This site asks a binder to cover greasy side chains that sit among carboxylates, without stranding those charges away from water. The target is a bacterial DUF4314 domain-containing protein, and the surface in question runs across several strands and loops, mixing aromatics and methionines with aspartates and glutamates. The binder is a nanobody. All structures and binding effects here come from computation, with no measurement behind them.

Target: MELEVGDSVIVKTGVVDPDFGFDIGGWQGRVKEVDDDDMVFIAWDSVTLQQMGLDLIIRCENENLDWQVMTLWQTEVEKTMSRDSKKDVISATSVLKLEIIDDPRFNAYQ

Starting nanobody: QVQLQESGGGLVQAGGSLRLSCAASEHSSSILQMGWFRQAPGKEREFVAAIQKFGGITYYADSVKGRFTISRDNAKRTQYLQMSSLKPEDTAVYYCAAANLRWPTISESNFDYWGQGTQVTVSS

Predicted starting complex, target first:
């Protein structure tokens, strides 16, 4: 399957993040870039961001990781239908950022 | 083993421009992010800029936003830092760094490979 910028994709069942071990099967987002060497850069959609969980997002913030995006192998994802808009992503992100700064687990002074 | 080689440092007057380059010694699909850190004498090393190798997504320290631009040339395994509107406080040793994490980061502890550094001196 050939992926293009702007395509909506879903992460295949059983895929885990190899760096931190999070189960990311079923996460969905939009392709931001595709390279010739079988990798894809994905921005998560609003539904995934809302389901990701504040525990995970706080951990990413405290470890200076960008929770909004991920690089995956093209074989780890497949095309799907879009389930939100880019406006929805902006809205969800804004809400989450406000929740982060009020959470006592967040370390603002790293 | 990935080795990083910086070039392009030097002396420049305030308001001037300089372009740093960093080349990786090997073709590695596991290098997913490259970036720049800098260290002025007597200070902690600080993040400057980073770019996803394949995604074109960039991150900048607040102190350099609008003045510095990071870019990449995957065919050459090289990243560039275009520095404009340089100030004396930009004087530092600039280090190229690379990370293989799937999640972009600005934390130096998450960068596994480092260059030797190149001096940038901005005179008033």

Numbering is sequential along each chain, with no antibody scheme applied. Every mutation is in the nanobody, and each mutant is compared with the parent, the best design so far.

The first mutation is N110→S in CDR3, where the asparagine hydrogen bonds to the backbone of target E63. Predicted binding is essentially unchanged, and the parent stays. Serine loses the bond and only brushes target L65, so that bond seems to be worth little.

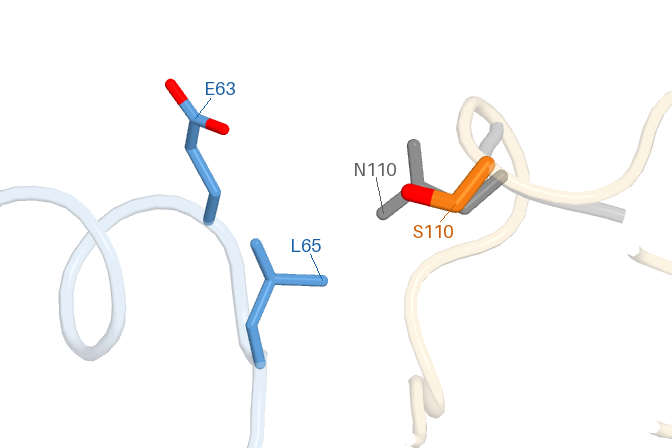
N110→S beside target E63 and L65, with the old side chain gray, the new one orange and target residues blue. Dashes in these pictures mark polar contacts in a single prediction; the text follows the consensus of the predictions, so the two can differ.

In CDR2, F54→V replaces a ring that lies against target D35 and M39. Predicted affinity is much higher, and this mutant becomes the parent. Valine contacts target E33, V34, D35, V40 and F41, while nanobody R102 gains a hydrogen bond to the backbone of target T71. The compact, branched side chain probably settles against the strands where the ring cannot.

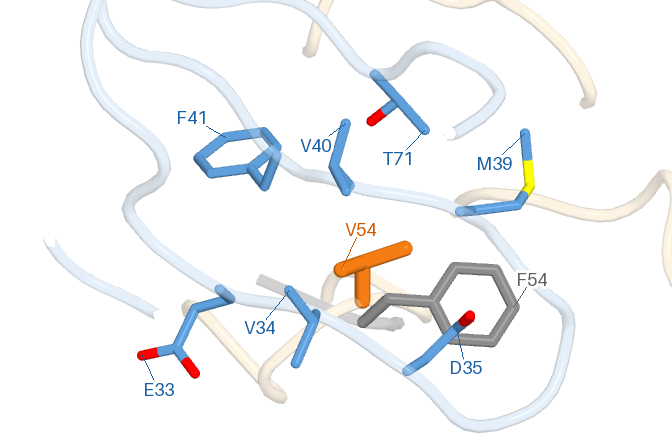
F54→V with target E33, V34, D35, M39, V40 and F41.

R102→S shortens a well-connected CDR3 residue. The arginine packs against target P18 and M70, forms a salt bridge with E76 and hydrogen bonds to the backbone of T71, while its own backbone bonds to D19 and T71. The mutant is a far poorer predicted binder. No reliable pose emerges, plausibly because serine has neither the reach nor the charge to replace those side-chain contacts.

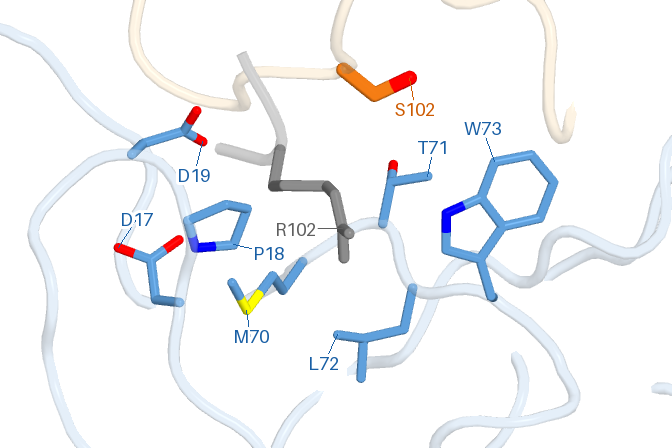
R102→S overlaid on the parent's pose, near target P18, D19, M70 and T71.

G55→N adds a side chain to a CDR2 position that just grazes target E33. Predicted binding is reduced. Asparagine makes no more of E33, and contacts go missing elsewhere: nanobody K53 with target D35, R102's extra bond to T71, and W103 with D17. The loop may need glycine's backbone freedom to sit properly.

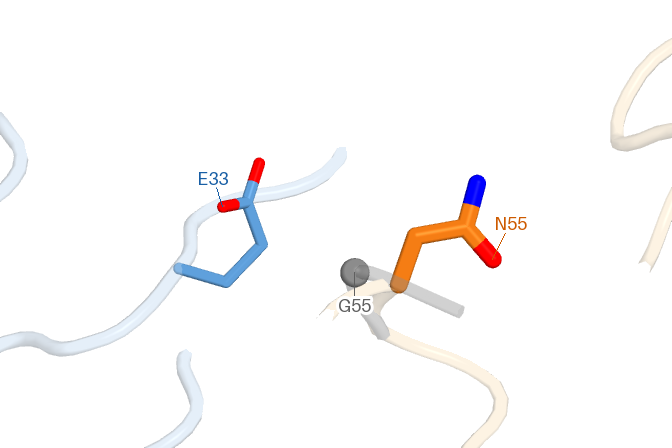
G55→N next to target E33.

G55→S puts a smaller side chain on the same glycine at the edge of target E33. Predicted affinity is much lower, and the complex cannot be modelled with confidence. This also suggests a need for glycine, though the contacts do not explain why serine fares worse than asparagine.

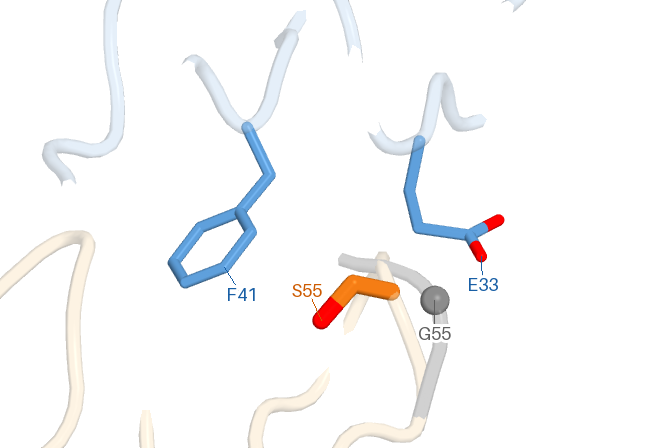
G55→S overlaid on the parent's pose, near target E33 and F41.

W103→Y exchanges aromatics in CDR3. The tryptophan hydrogen bonds to target D17 and nestles among D17, F20, W27, C60, L65, W67 and M70. This mutant is predicted to bind more weakly. Tyrosine keeps the hydrogen bond and picks up D19 but loses both target tryptophans, so a single ring appears too small for this largely hydrophobic pocket.

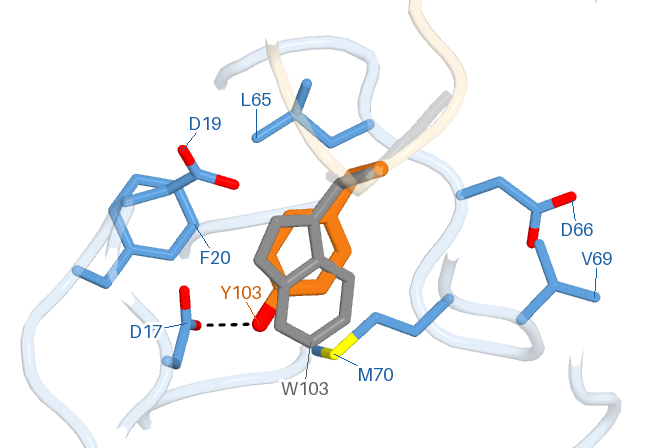
W103→Y among target D17, D19, F20, L65 and M70.

K53→S removes a CDR2 lysine that forms salt bridges with target D35 and D37. Predicted affinity is lower. Serine has no lasting contact with the target, and nanobody L32 loses its contact with target M39. The paired aspartates likely favor a positive charge on a long tether.

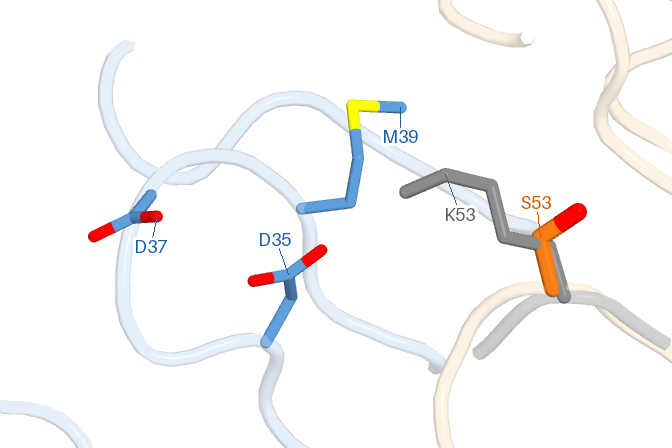
K53→S facing target D35, D37 and M39.

R102→Q substitutes a neutral amide for the arginine that links target P18, M70, T71 and E76. Predicted binding is sharply reduced, with no dependable pose. Glutamine is fairly long and can donate hydrogen bonds, but that is apparently no substitute for a guanidinium group.

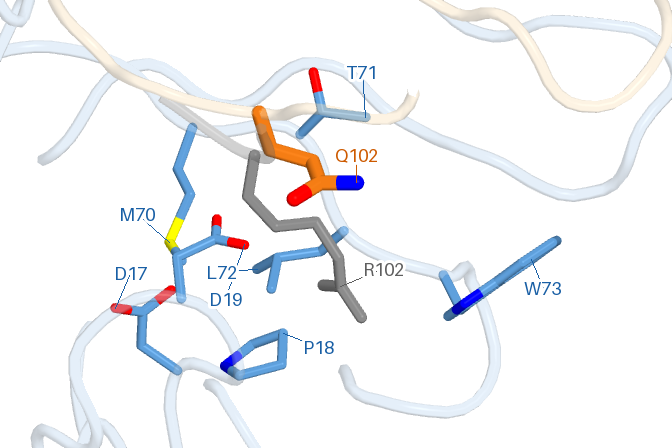
R102→Q overlaid on the parent's pose, near target P18, D19, M70 and T71.

R102→H offers a ring in place of the arginine's contacts with target P18, M70, T71 and E76. The result is a much poorer predicted binder. Histidine retains P18 and the main-chain bonds to D19 and T71, but loses M70, the extra bond to T71 and the salt bridge. Backbone pairing alone seems insufficient here.

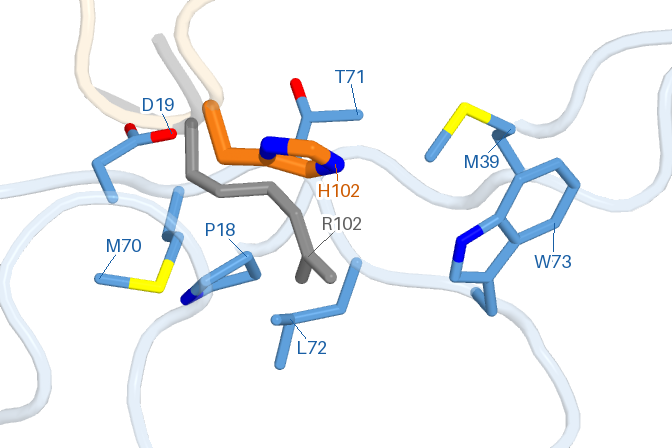
R102→H with target P18, D19, M70 and T71.

V54→N makes a polar residue of the valine that rests on target E33, V34, D35, V40 and F41. Predicted affinity drops. Asparagine touches only the two acids, suggesting that the valine earns its place through the nonpolar contacts.

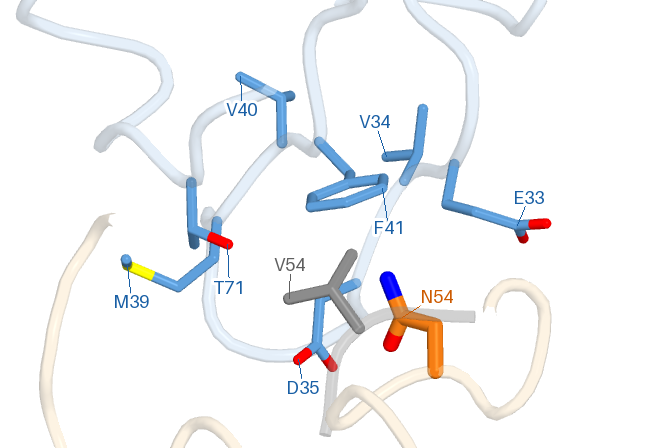
V54→N against target E33, V34, D35, V40 and F41.

L101→N alters a CDR3 leucine that leans on target D19 and F20. The mutant is predicted to bind more weakly. Asparagine keeps D19 and lets go of F20, probably because an amide is a poor partner for the phenyl ring despite being close to leucine in size.

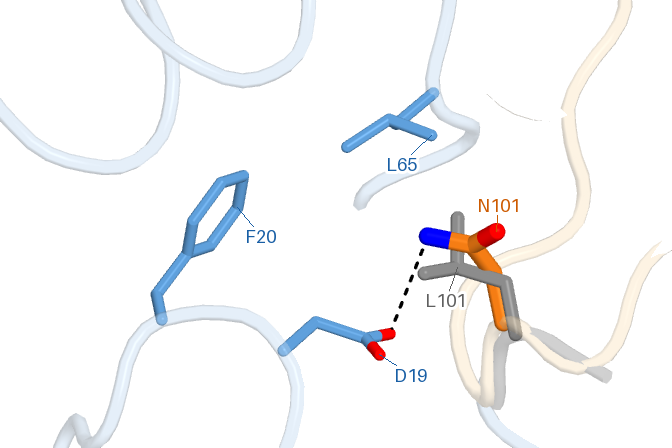
L101→N near target D19, F20 and L65.

R102→K keeps the positive charge at the position that engages target P18, M70, T71 and E76. Predicted affinity is much lower. Lysine preserves the E76 salt bridge, the main-chain bonds and P18, and it packs against T71. It loses M70 and the extra bond to the T71 backbone, and nanobody K53 loses its bridge to target D35. Charge is thus unlikely to be the whole story, and arginine's flat head, with its several hydrogen-bond donors, probably matters too.

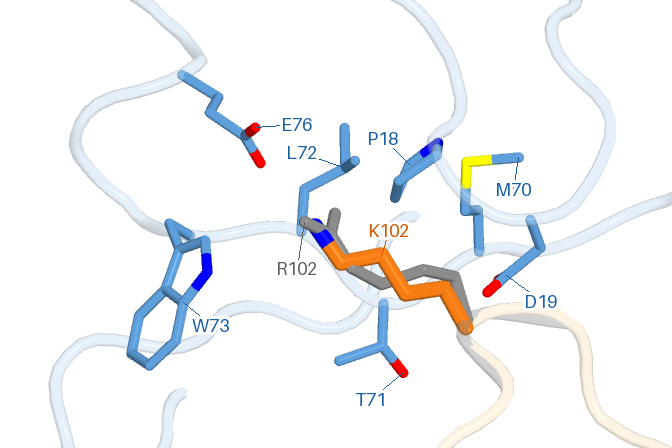
R102→K with target P18, D19, M70, T71 and E76.

S107→G strips the side chain from a CDR3 serine that only skims target E63 and N64. Predicted binding is improved, and this mutant is the new parent. Glycine makes just a glancing contact with N64, so the contacts do not account for the gain. Added flexibility may help the loop settle.

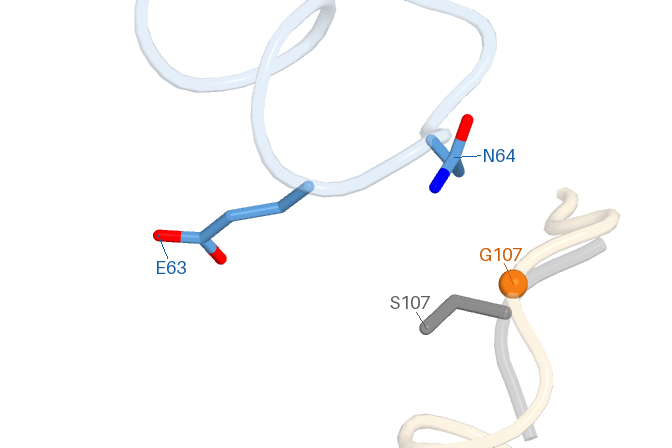
S107→G beside target E63 and N64.

Y59→R changes a CDR2 tyrosine that packs against target D66 and hydrogen bonds to it. Predicted affinity stays about level, and the parent is kept. Arginine forms a salt bridge with D66 instead, which looks like an even trade.

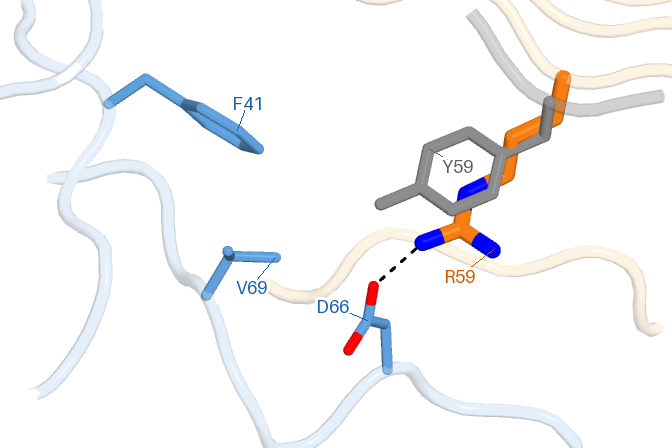
Y59→R near target F41, D66 and V69.

V54→H brings a polar ring to the valine's position, which in this parent contacts target E33, V34, D35, M39, V40 and F41. The mutant is a poorer predicted binder. Histidine touches only D35, and nanobody I57 loses target E33. Like phenylalanine, it seems the wrong shape to tuck against the strands.

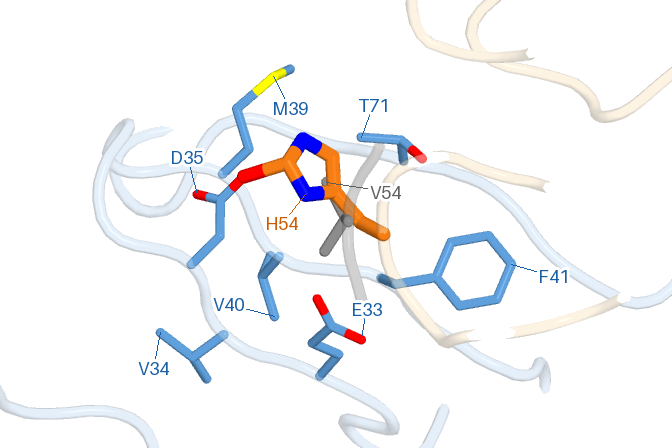
V54→H against target E33, V34, D35, M39, V40 and F41.

R102→Q is now made in the parent carrying G107, where the arginine has the same contacts with target P18, D19, M70, T71 and E76. Predicted binding is greatly reduced. Once more the pose is uncertain, so the glycine does not appear to relieve the dependence on arginine.

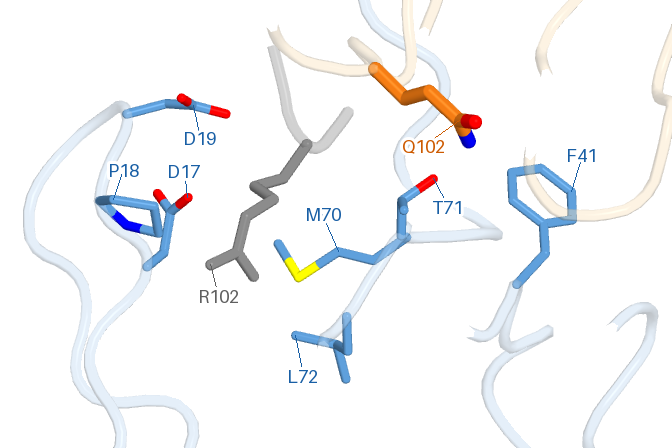
R102→Q overlaid on the G107 parent's pose, near target P18, D19, M70 and T71.

Q52→L places a hydrophobic side chain where the CDR2 glutamine lies on target F41. Predicted binding is effectively unchanged, and glutamine stays. Leucine also lies on F41, while nanobody I106 loses its packing against target N64. Either side chain seems able to cover the ring.

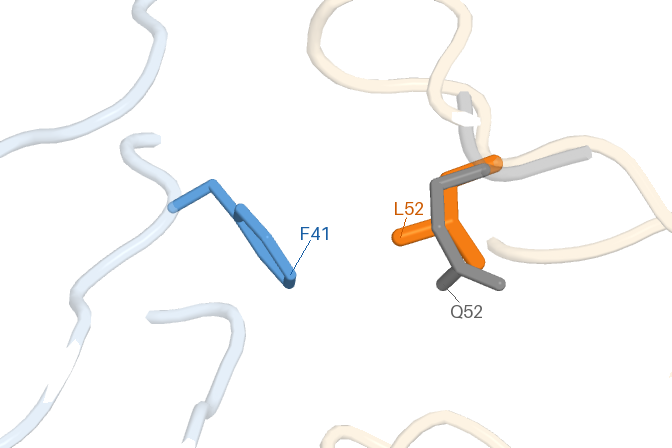
Q52→L on target F41.

R102→W swaps the arginine spanning target P18, M70, T71 and E76 for a bulky indole. This mutant is predicted to bind far more weakly, and it yields no trustworthy pose. A large flat surface presumably cannot stand in for arginine's combination of reach, charge and hydrogen bonding.

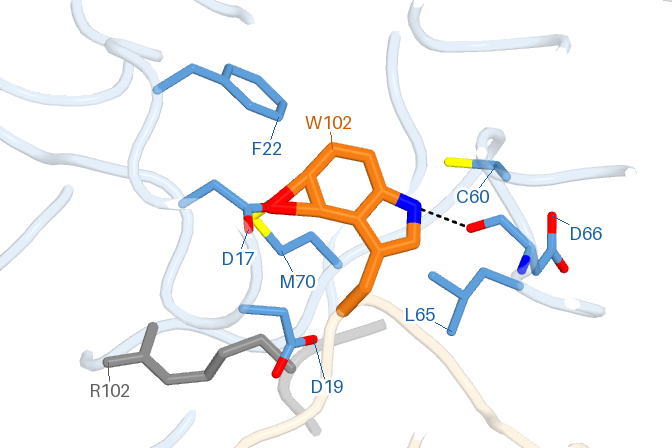
R102→W near target D17, D19, F22, L65 and M70.

I106→T changes a CDR3 isoleucine that packs against target N64 and pairs with it backbone to backbone. Predicted affinity is higher, and the mutation is kept. Threonine holds the backbone bond and gives up the packing. No new contact explains the gain, but a smaller, polar side chain may be more comfortable beside this polar loop.

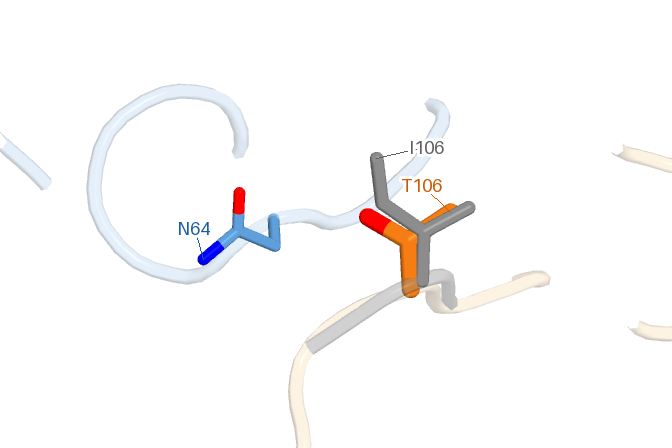
I106→T next to target N64.

This last mutant is the best design of the run. It carries F54→V, S107→G and I106→T, has a confidently modelled interface, and is predicted to bind far more tightly than the starting nanobody.

Final nanobody: QVQLQESGGGLVQAGGSLRLSCAASEHSSSILQMGWFRQAPGKEREFVAAIQKVGGITYYADSVKGRFTISRDNAKRTQYLQMSSLKPEDTAVYYCAAANLRWPTTGESNFDYWGQGTQVTVSS

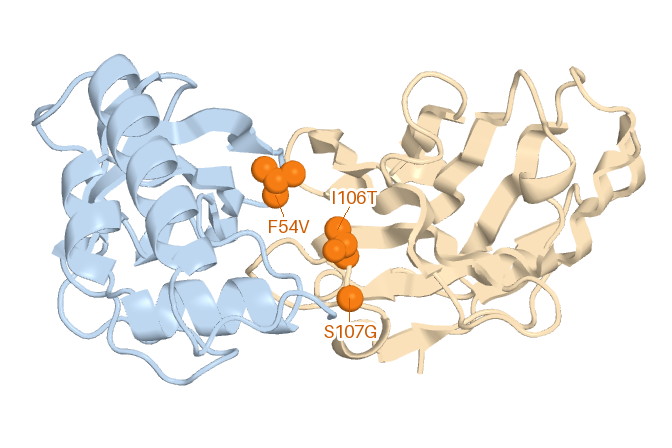
The final complex, with the target pale blue, the nanobody pale orange and the side chains that differ from the start as orange spheres.

For this target, the predictions favor a CDR3 anchored by two large side chains. Arginine at 102 spans target P18, M70, T71 and E76, and every replacement tried, even lysine, is very costly. Tryptophan at 103 fills the pocket lined by target F20, W27, L65, W67 and M70 better than tyrosine does, and leucine is preferred to asparagine at 101. Nanobody residues 104 to 106 hydrogen bond to the target backbone at D66 and N64, and here the smaller T106 and G107 are favored.

In CDR2, the predictions favor lysine at 53 facing target D35 and D37, a compact hydrophobic valine at 54 against V34, V40 and F41, and glycine at 55. Positions 52, 59 and 110 each tolerate the one substitution tried. The changes to avoid are replacing R102, shrinking W103, removing the charge at 53, putting a ring or an amide at 54, and adding a side chain at 55.